# A nanobody on the Veg protein, swap by swap

The starting design was a nanobody with all three CDR loops resting on Veg, a protein from Bacillota. None of these binders was made or assayed; all structures and outcomes were computed.

Veg: MTQLDLQRVRQSIKNQVGSRIKISANRGRHKFETAQGVITETYPNIFLVELEDESGKDQNKTVTFSYQDVITRDVRMMLLEN

Starting nanobody: EVQLVESGGRLVRTGGSLRLSCAASGLTSSTALMSWFRQAPGKEREVVADINNGFGITYHADFVKGRFTISRDNAKNTVYLQMNSLKPEDTAVYYCARSDEPNTDIYDHWGQGTQVTVSS

The predicted pose of the binder on its target:
Amino acid sequence: MTQLDLQRVRQSIKNQVGSRIKISANRGRHKFETAQGVITETYPNIFLVELEDESGKDQNKTVTFSYQDVITRDVRMMLLEN
Amino acid sequence: EVQLVESGGRLVRTGGSLRLSCAASGLTSSTALMSWFRQAPGKEREVVADINNGFGITYHADFVKGRFTISRDNAKNTVYLQMNSLKPEDTAVYYCARSDEPNTDIYDHWGQGTQVTVSS
Repeated sequence: MTQLDLQRVRQSIKNQVGSRIKISANRGRHKFETAQGVITETYPNIFLVELEDESGKDQNKTVTFSYQDVITRDVRMMLLEN
Repeated sequence: EVQLVESGGRLVRTGGSLRLSCAASGLTSSTALMSWFRQAPGKEREVVADINNGFGITYHADFVKGRFTISRDNAKNTVYLQMNSLKPEDTAVYYCARSDEPNTDIYDHWGQGTQVTVSS
């Protein structure tokens, strides 16, 4: 049950390494913060996203997200079209 | 403009099965978040299931887990809700909704709804 869900989510995200995404994460109290970035790497329980900085600085940040948080909808993501 | 049209709602007996369809027209994107909501009389609208069309990642609410399954056919721009083991508590108007933002509190487009009635 949960292991199949984890495997499916992991594979879906692995298939999109290199893709631009819009990602939203729950920062507590149902306050979601949304950012854009690129999925760069996947690991067994987590994946990495290089986020774009909207403030205009040239500093991109790499942030880690877990597949479990995607399953619980604490992290939500959408592919961006070209 | 995106338009969403739900279909398939009808009267069924307890224990029965039903498949709802949500056909999208206008601008279509494989990246949109598509959701099914339901609203019973006198109750607030509640999420039933959603699917991230770009990733194919699905969510099902606990009260339907194991009984309902969301799926998609991108060639037809259609999202389905397969409903099995229906109970009288599932009686509601079912709505399809679409969001272009990952925050599921805000949906940009809604259908007009399809009535599902489950009799004892």

Numbering runs sequentially along each chain, and every swap was in the nanobody. In CDR2, F55 sat between Veg's helix and strands, I57 lay against helical residues, and N52 hydrogen-bonded to a strand. D50 and Y59 met Veg's R73. CDR1 reached Veg's L79 and E81, while CDR3 covered the strands around Veg's K22 and R76.

## G54M and Y59I

In CDR2, G54 grazed Veg's Q16 and L79, and Y59 leaned on its R73. With methionine and isoleucine there, predicted affinity decreased. No reliable pose emerged to show which swap mattered.

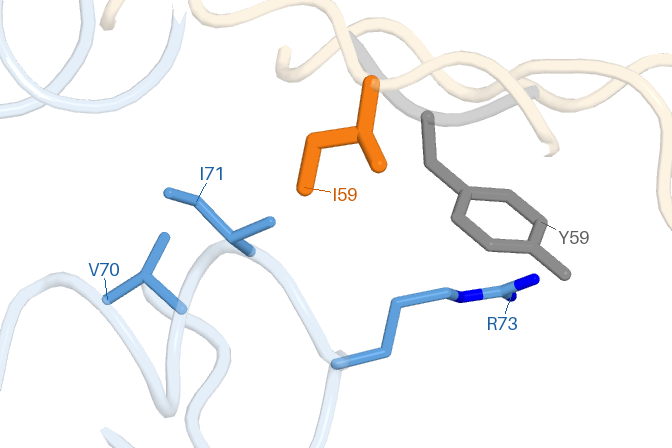
Y59I near Veg's V70, I71 and R73, with the old side chain gray, the new one orange and Veg's residues blue. These views use one predicted model apiece and draw its polar contacts as dashes; the text goes by what most predictions agree on, which may be fewer bonds.

## F55L and Y59T

F55 nestled among Veg's I13, Q16, I21, I39, M77, M78 and L79. This design replaced both that ring and Y59's, and it came out behind in the prediction. Its placement was uncertain, though smaller side chains may have covered less of Veg.

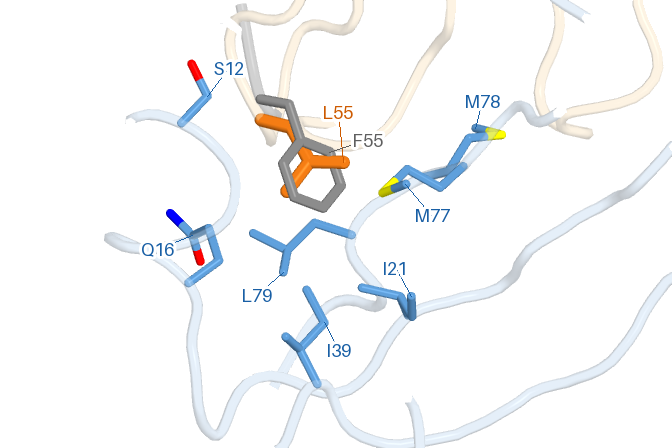
F55L among Veg's I21, I39, M77 and L79.

## A32G and L33F

Both of these CDR1 residues only brushed Veg's M78. Predicted affinity increased, making this the best design so far. G32 stayed marginal, but F33 lay against Veg's R76 and M78. The ring plausibly filled spare room, although glycine may have contributed.

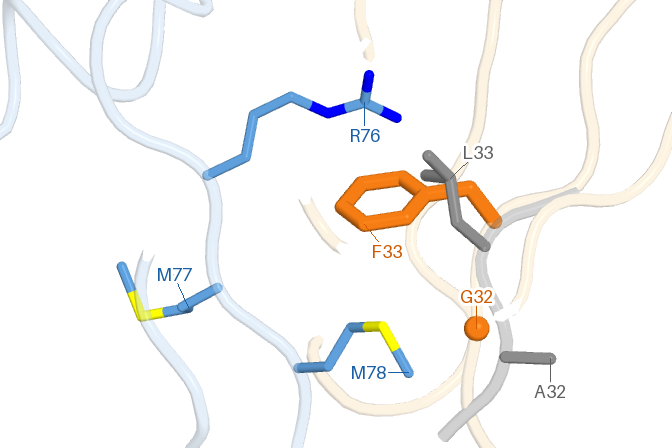
L33F and A32G beside Veg's R76, M77 and M78.

## S30R and Y59E

S30 in CDR1 hydrogen-bonded to Veg's E81 through backbone and side chain, and Y59 touched Veg's R73. The design was predicted to bind worse. Neither new charge formed a salt bridge: R30 kept only the backbone bond, and E59 merely rested against R73. D50 also lost a bridge to Veg's R76, so forfeited polar contacts may explain the result.

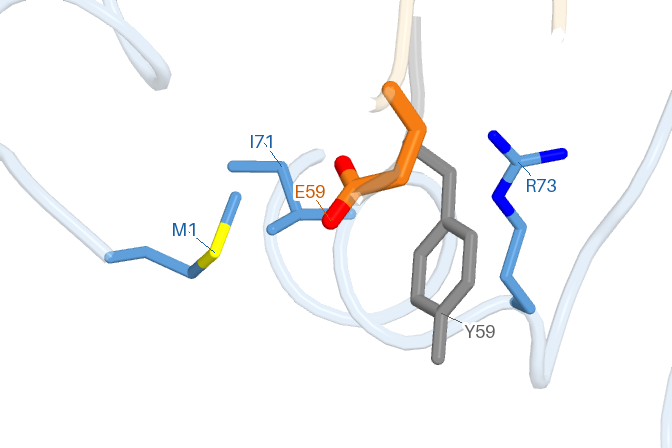
Y59E near Veg's M1, I71 and R73.

## F55H and D100G

F55 occupied its largely hydrophobic pocket, while D100 in CDR3 skimmed Veg's M78. Predicted affinity decreased sharply, and no dependable pose remained. Polar histidine may have suited the pocket poorly, or glycine may have loosened CDR3.

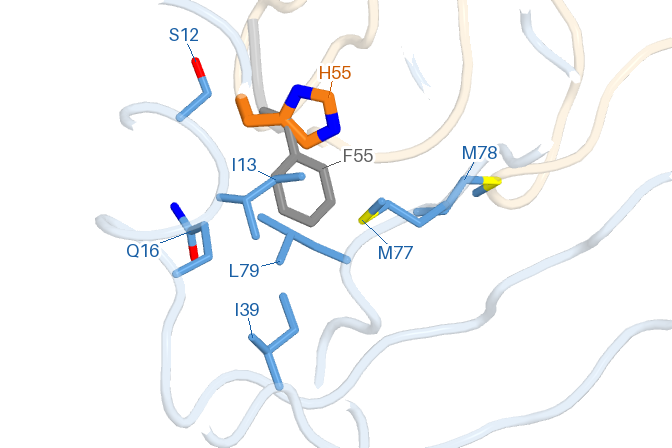
F55H laid onto the earlier design's pose, near Veg's I13, I39 and M77.

## E101D

E101 in CDR3 formed a salt bridge with Veg's K22. Shortened by one carbon, it gave a design that came out ahead in the prediction, and the swap was carried forward. D101 made the same bridge, so the contacts did not explain the gain.

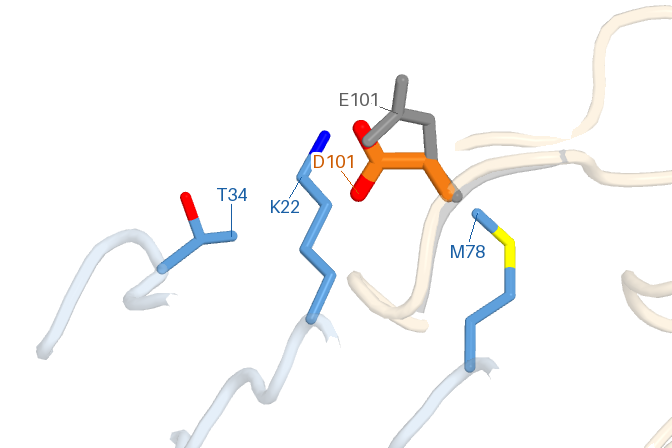
E101D beside Veg's K22, T34 and M78.

## Y59Q and D105Y

Y59 lay against Veg's R73, whereas D105 in CDR3 had no steady partner. This design was predicted to bind far worse. It could not be placed reliably, leaving the roles of the lost and added rings unresolved.

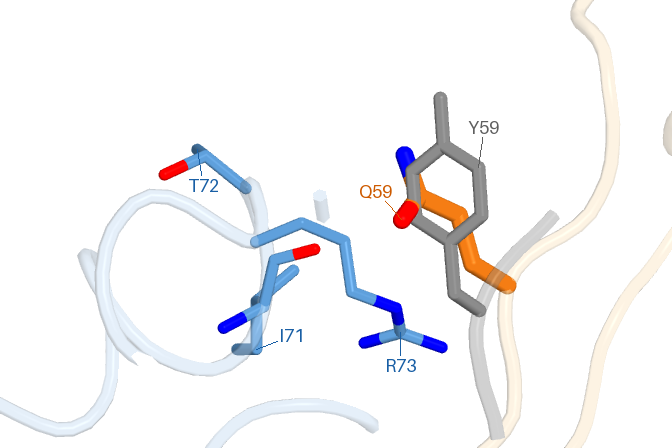
Y59Q near Veg's I71, T72 and R73.

## N52D and Y59W

N52 hydrogen-bonded to the backbone of Veg's M77, and Y59 flanked Veg's R73. Swapping both decreased predicted affinity. W59 still reached R73, but D52 hardly touched M77. Aspartate lacks asparagine's hydrogen-bond donor, a possible cause, though tryptophan could share the blame.

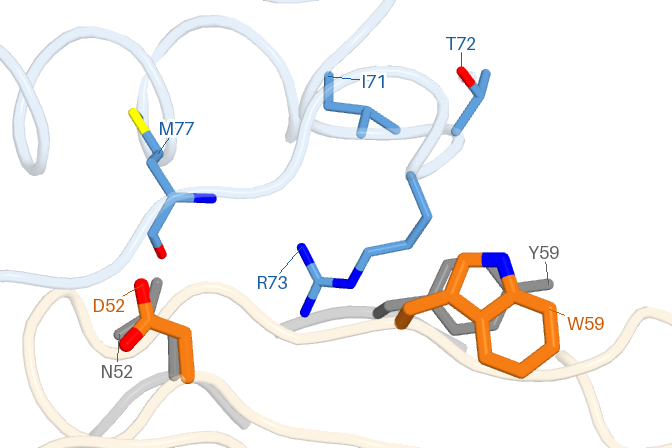
Y59W and N52D with Veg's I71, T72, R73 and M77.

## T31S and I57V

T31 in CDR1 touched Veg's L79 and E81 and hydrogen-bonded to the L79 backbone. I57 covered Veg's V9, S12 and V70. Each swap removed just one carbon, and the design came out far behind in the prediction. Poorer helix coverage was a possible reason, but there was no trustworthy pose to check.

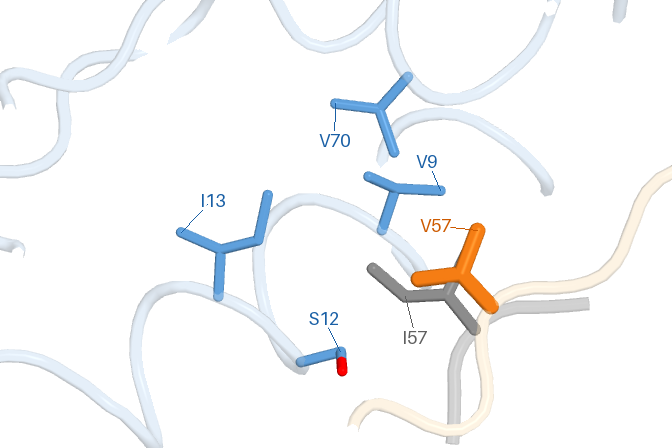
I57V beside Veg's V9, S12, I13 and V70.

## Y59W and N103H

Y59 met Veg's R73, and N103 in CDR3 grazed its S24. Predicted affinity decreased. W59 kept its partner and H103 reached Veg's K22, but F33 left Veg's M78 and T104 left R73. The larger rings may have nudged the loops out of position.

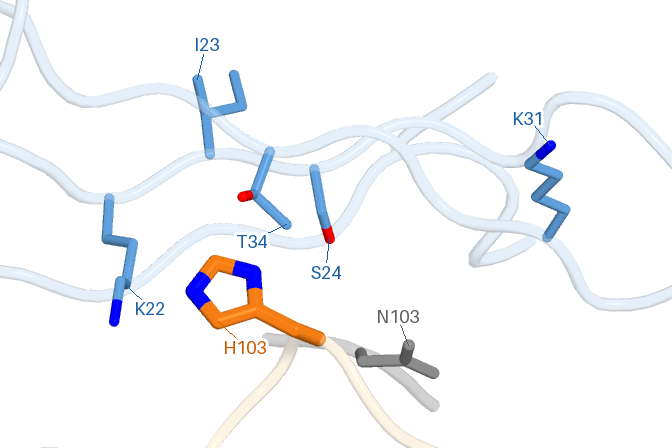
N103H near Veg's K22, I23 and S24.

## Y59H

Here the tyrosine against Veg's R73 changed alone. The design was predicted to bind worse. H59 touched Veg's I71 and R73 and hydrogen-bonded to its backbone at V70 and I71, while P102 gained Veg's M78. However, F33 lost Veg's R76, and T104 and Y107 lost R73. Those losses apparently outweighed the new bonds.

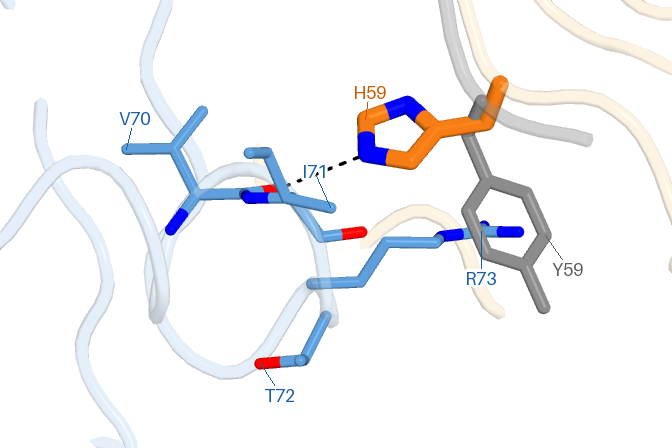
Y59H with Veg's V70, I71, T72 and R73.

## F55L and P102L

F55 filled the pocket, and P102 in CDR3 spanned Veg's K22, I23, S24 and R76. With leucine at both positions, predicted affinity decreased greatly. L55 no longer reached Veg's I13, I21 or I39, suggesting an underfilled pocket. L102 added Veg's M77 and M78 but lost a backbone hydrogen bond to R76, and CDR1 shed contacts too.

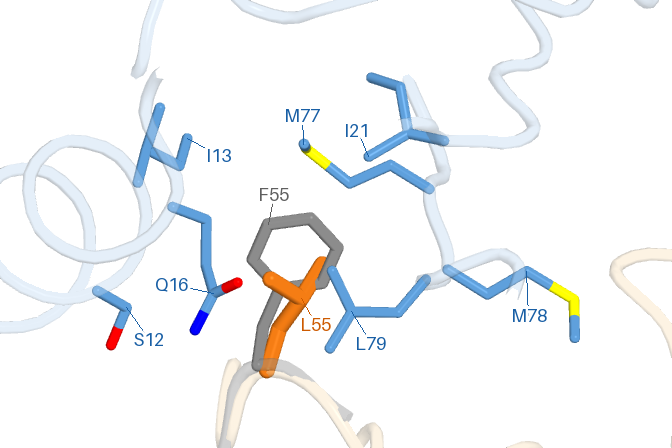
F55L among Veg's I13, Q16, I21 and M77.

## T31A

T31 held the backbone of Veg's L79 and touched its E81. Alanine left predicted affinity essentially unchanged, and the best design so far kept threonine. A31 made only glancing contacts, so the hydrogen bond seemed dispensable. That cast suspicion on I57V in the earlier pair, without proving it responsible.

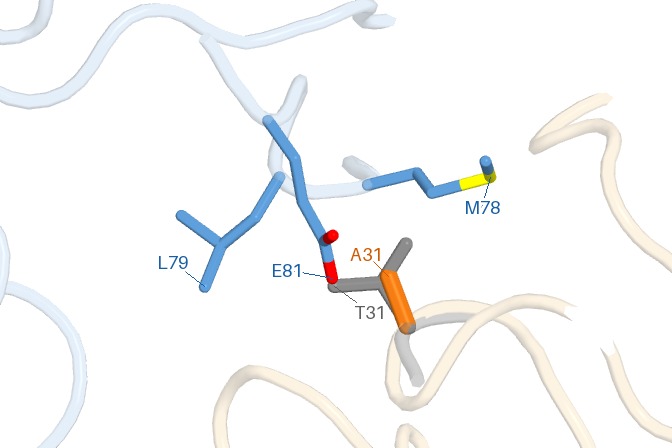
T31A near Veg's M78, L79 and E81.

## F55Y and Y107E

F55 sat in the pocket, while Y107 in CDR3 hydrogen-bonded to Veg's R73 and R76. The prediction put this design far behind, with no settled pose. Burying a hydroxyl at position 55 could have been costly, as could removing Y107.

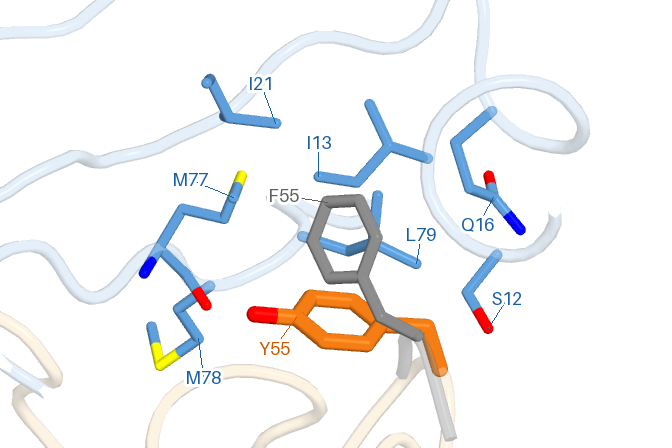
F55Y laid onto the earlier design's pose, near Veg's I13, I21 and M77.

## F33E and N53L

F33 rested on Veg's R76 and M78, and N53 in CDR2 had no lasting contact. The design was predicted to bind better and became the best design so far. E33 formed a salt bridge with Veg's R73, while L53 still lacked a partner. D101 and P102 settled against M78, although P102 left Veg's K22 and S24 and T31 lost its hydrogen bond. Charge pairing was a likely benefit, but neither swap was tried alone.

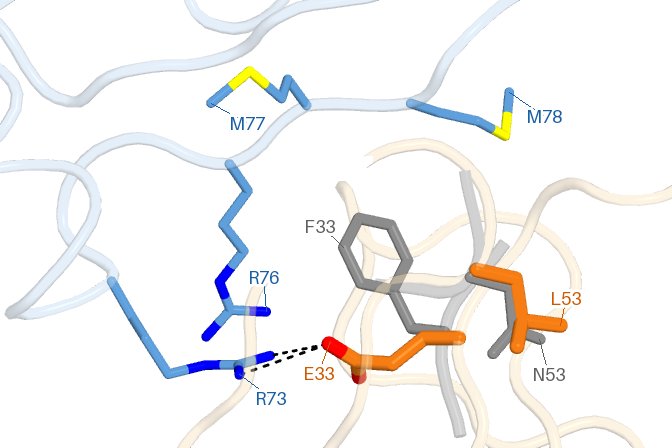
F33E and N53L with Veg's R73, R76, M77 and M78.

## F55V and I57V

F55 reached deep into the pocket, with I57 alongside on Veg's V9 and S12. Two valines decreased predicted affinity steeply. V55 retained only Veg's M77 and lost its backbone hydrogen bond to S12, while V57 touched Veg's V9 and V70. The emptied pocket probably mattered, though both swaps removed hydrophobic bulk.

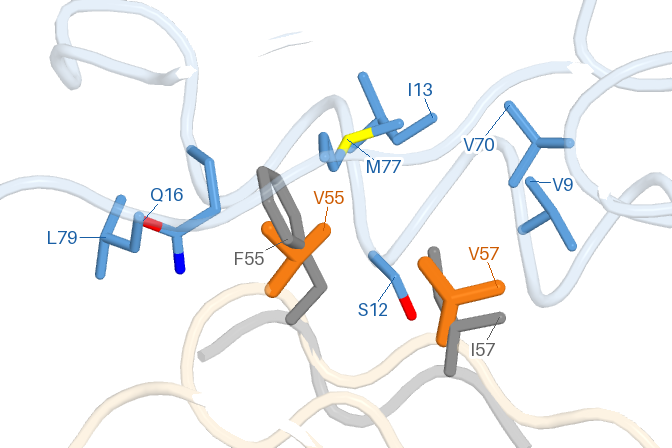
F55V and I57V near Veg's V9, S12, V70 and M77.

## N52F

N52 supplied the hydrogen bond to Veg's M77 backbone. With phenylalanine, the design was predicted to bind far worse. F52 lay against Veg's R73 instead, and F55 lost Veg's I21. The ring seemingly both removed a polar anchor and disturbed the pocket's fit.

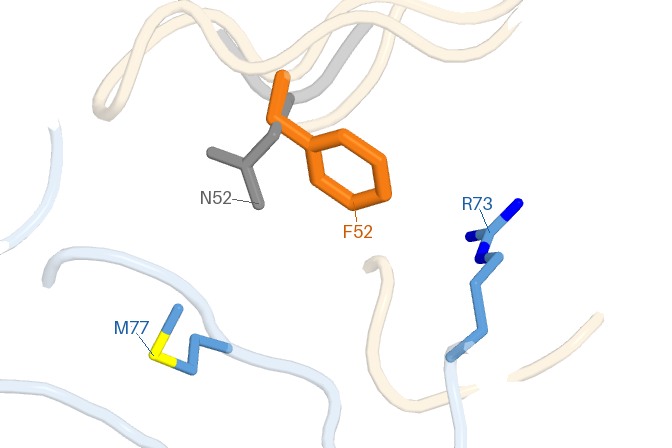
N52F beside Veg's R73 and M77.

## A32G, L33E, N53L and E101D together

The best design overall carried these four changes from the start. It came out far ahead of the starting design in the prediction, with moderate confidence in its modelled interface.

Final nanobody: EVQLVESGGRLVRTGGSLRLSCAASGLTSSTGEMSWFRQAPGKEREVVADINLGFGITYHADFVKGRFTISRDNAKNTVYLQMNSLKPEDTAVYYCARSDDPNTDIYDHWGQGTQVTVSS

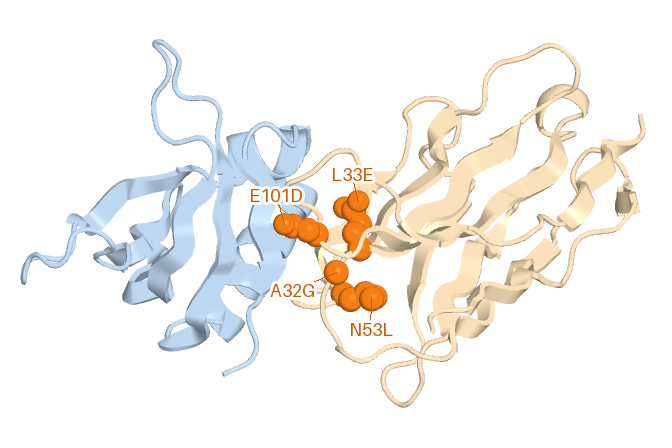
The final complex, with Veg pale blue, the nanobody pale orange and side chains differing from the start as orange spheres.

So what did Veg want from a binder? The predictions favored phenylalanine at 55 for the hydrophobic pocket, isoleucine at 57 against the helix, asparagine at 52 for the strand backbone, and tyrosine at 59 beside Veg's R73. Around that core, the favored design set acids against Veg's basic residues: E33 and D50 met R73, D101 met K22, and D105 met R76. Position 31 tolerated alanine.

The predictions argued against shrinking F55 or making it polar, trimming I57, giving up N52's hydrogen bond, or replacing Y59. Most of that evidence came from paired swaps, with only Y59H and N52F isolating a cost.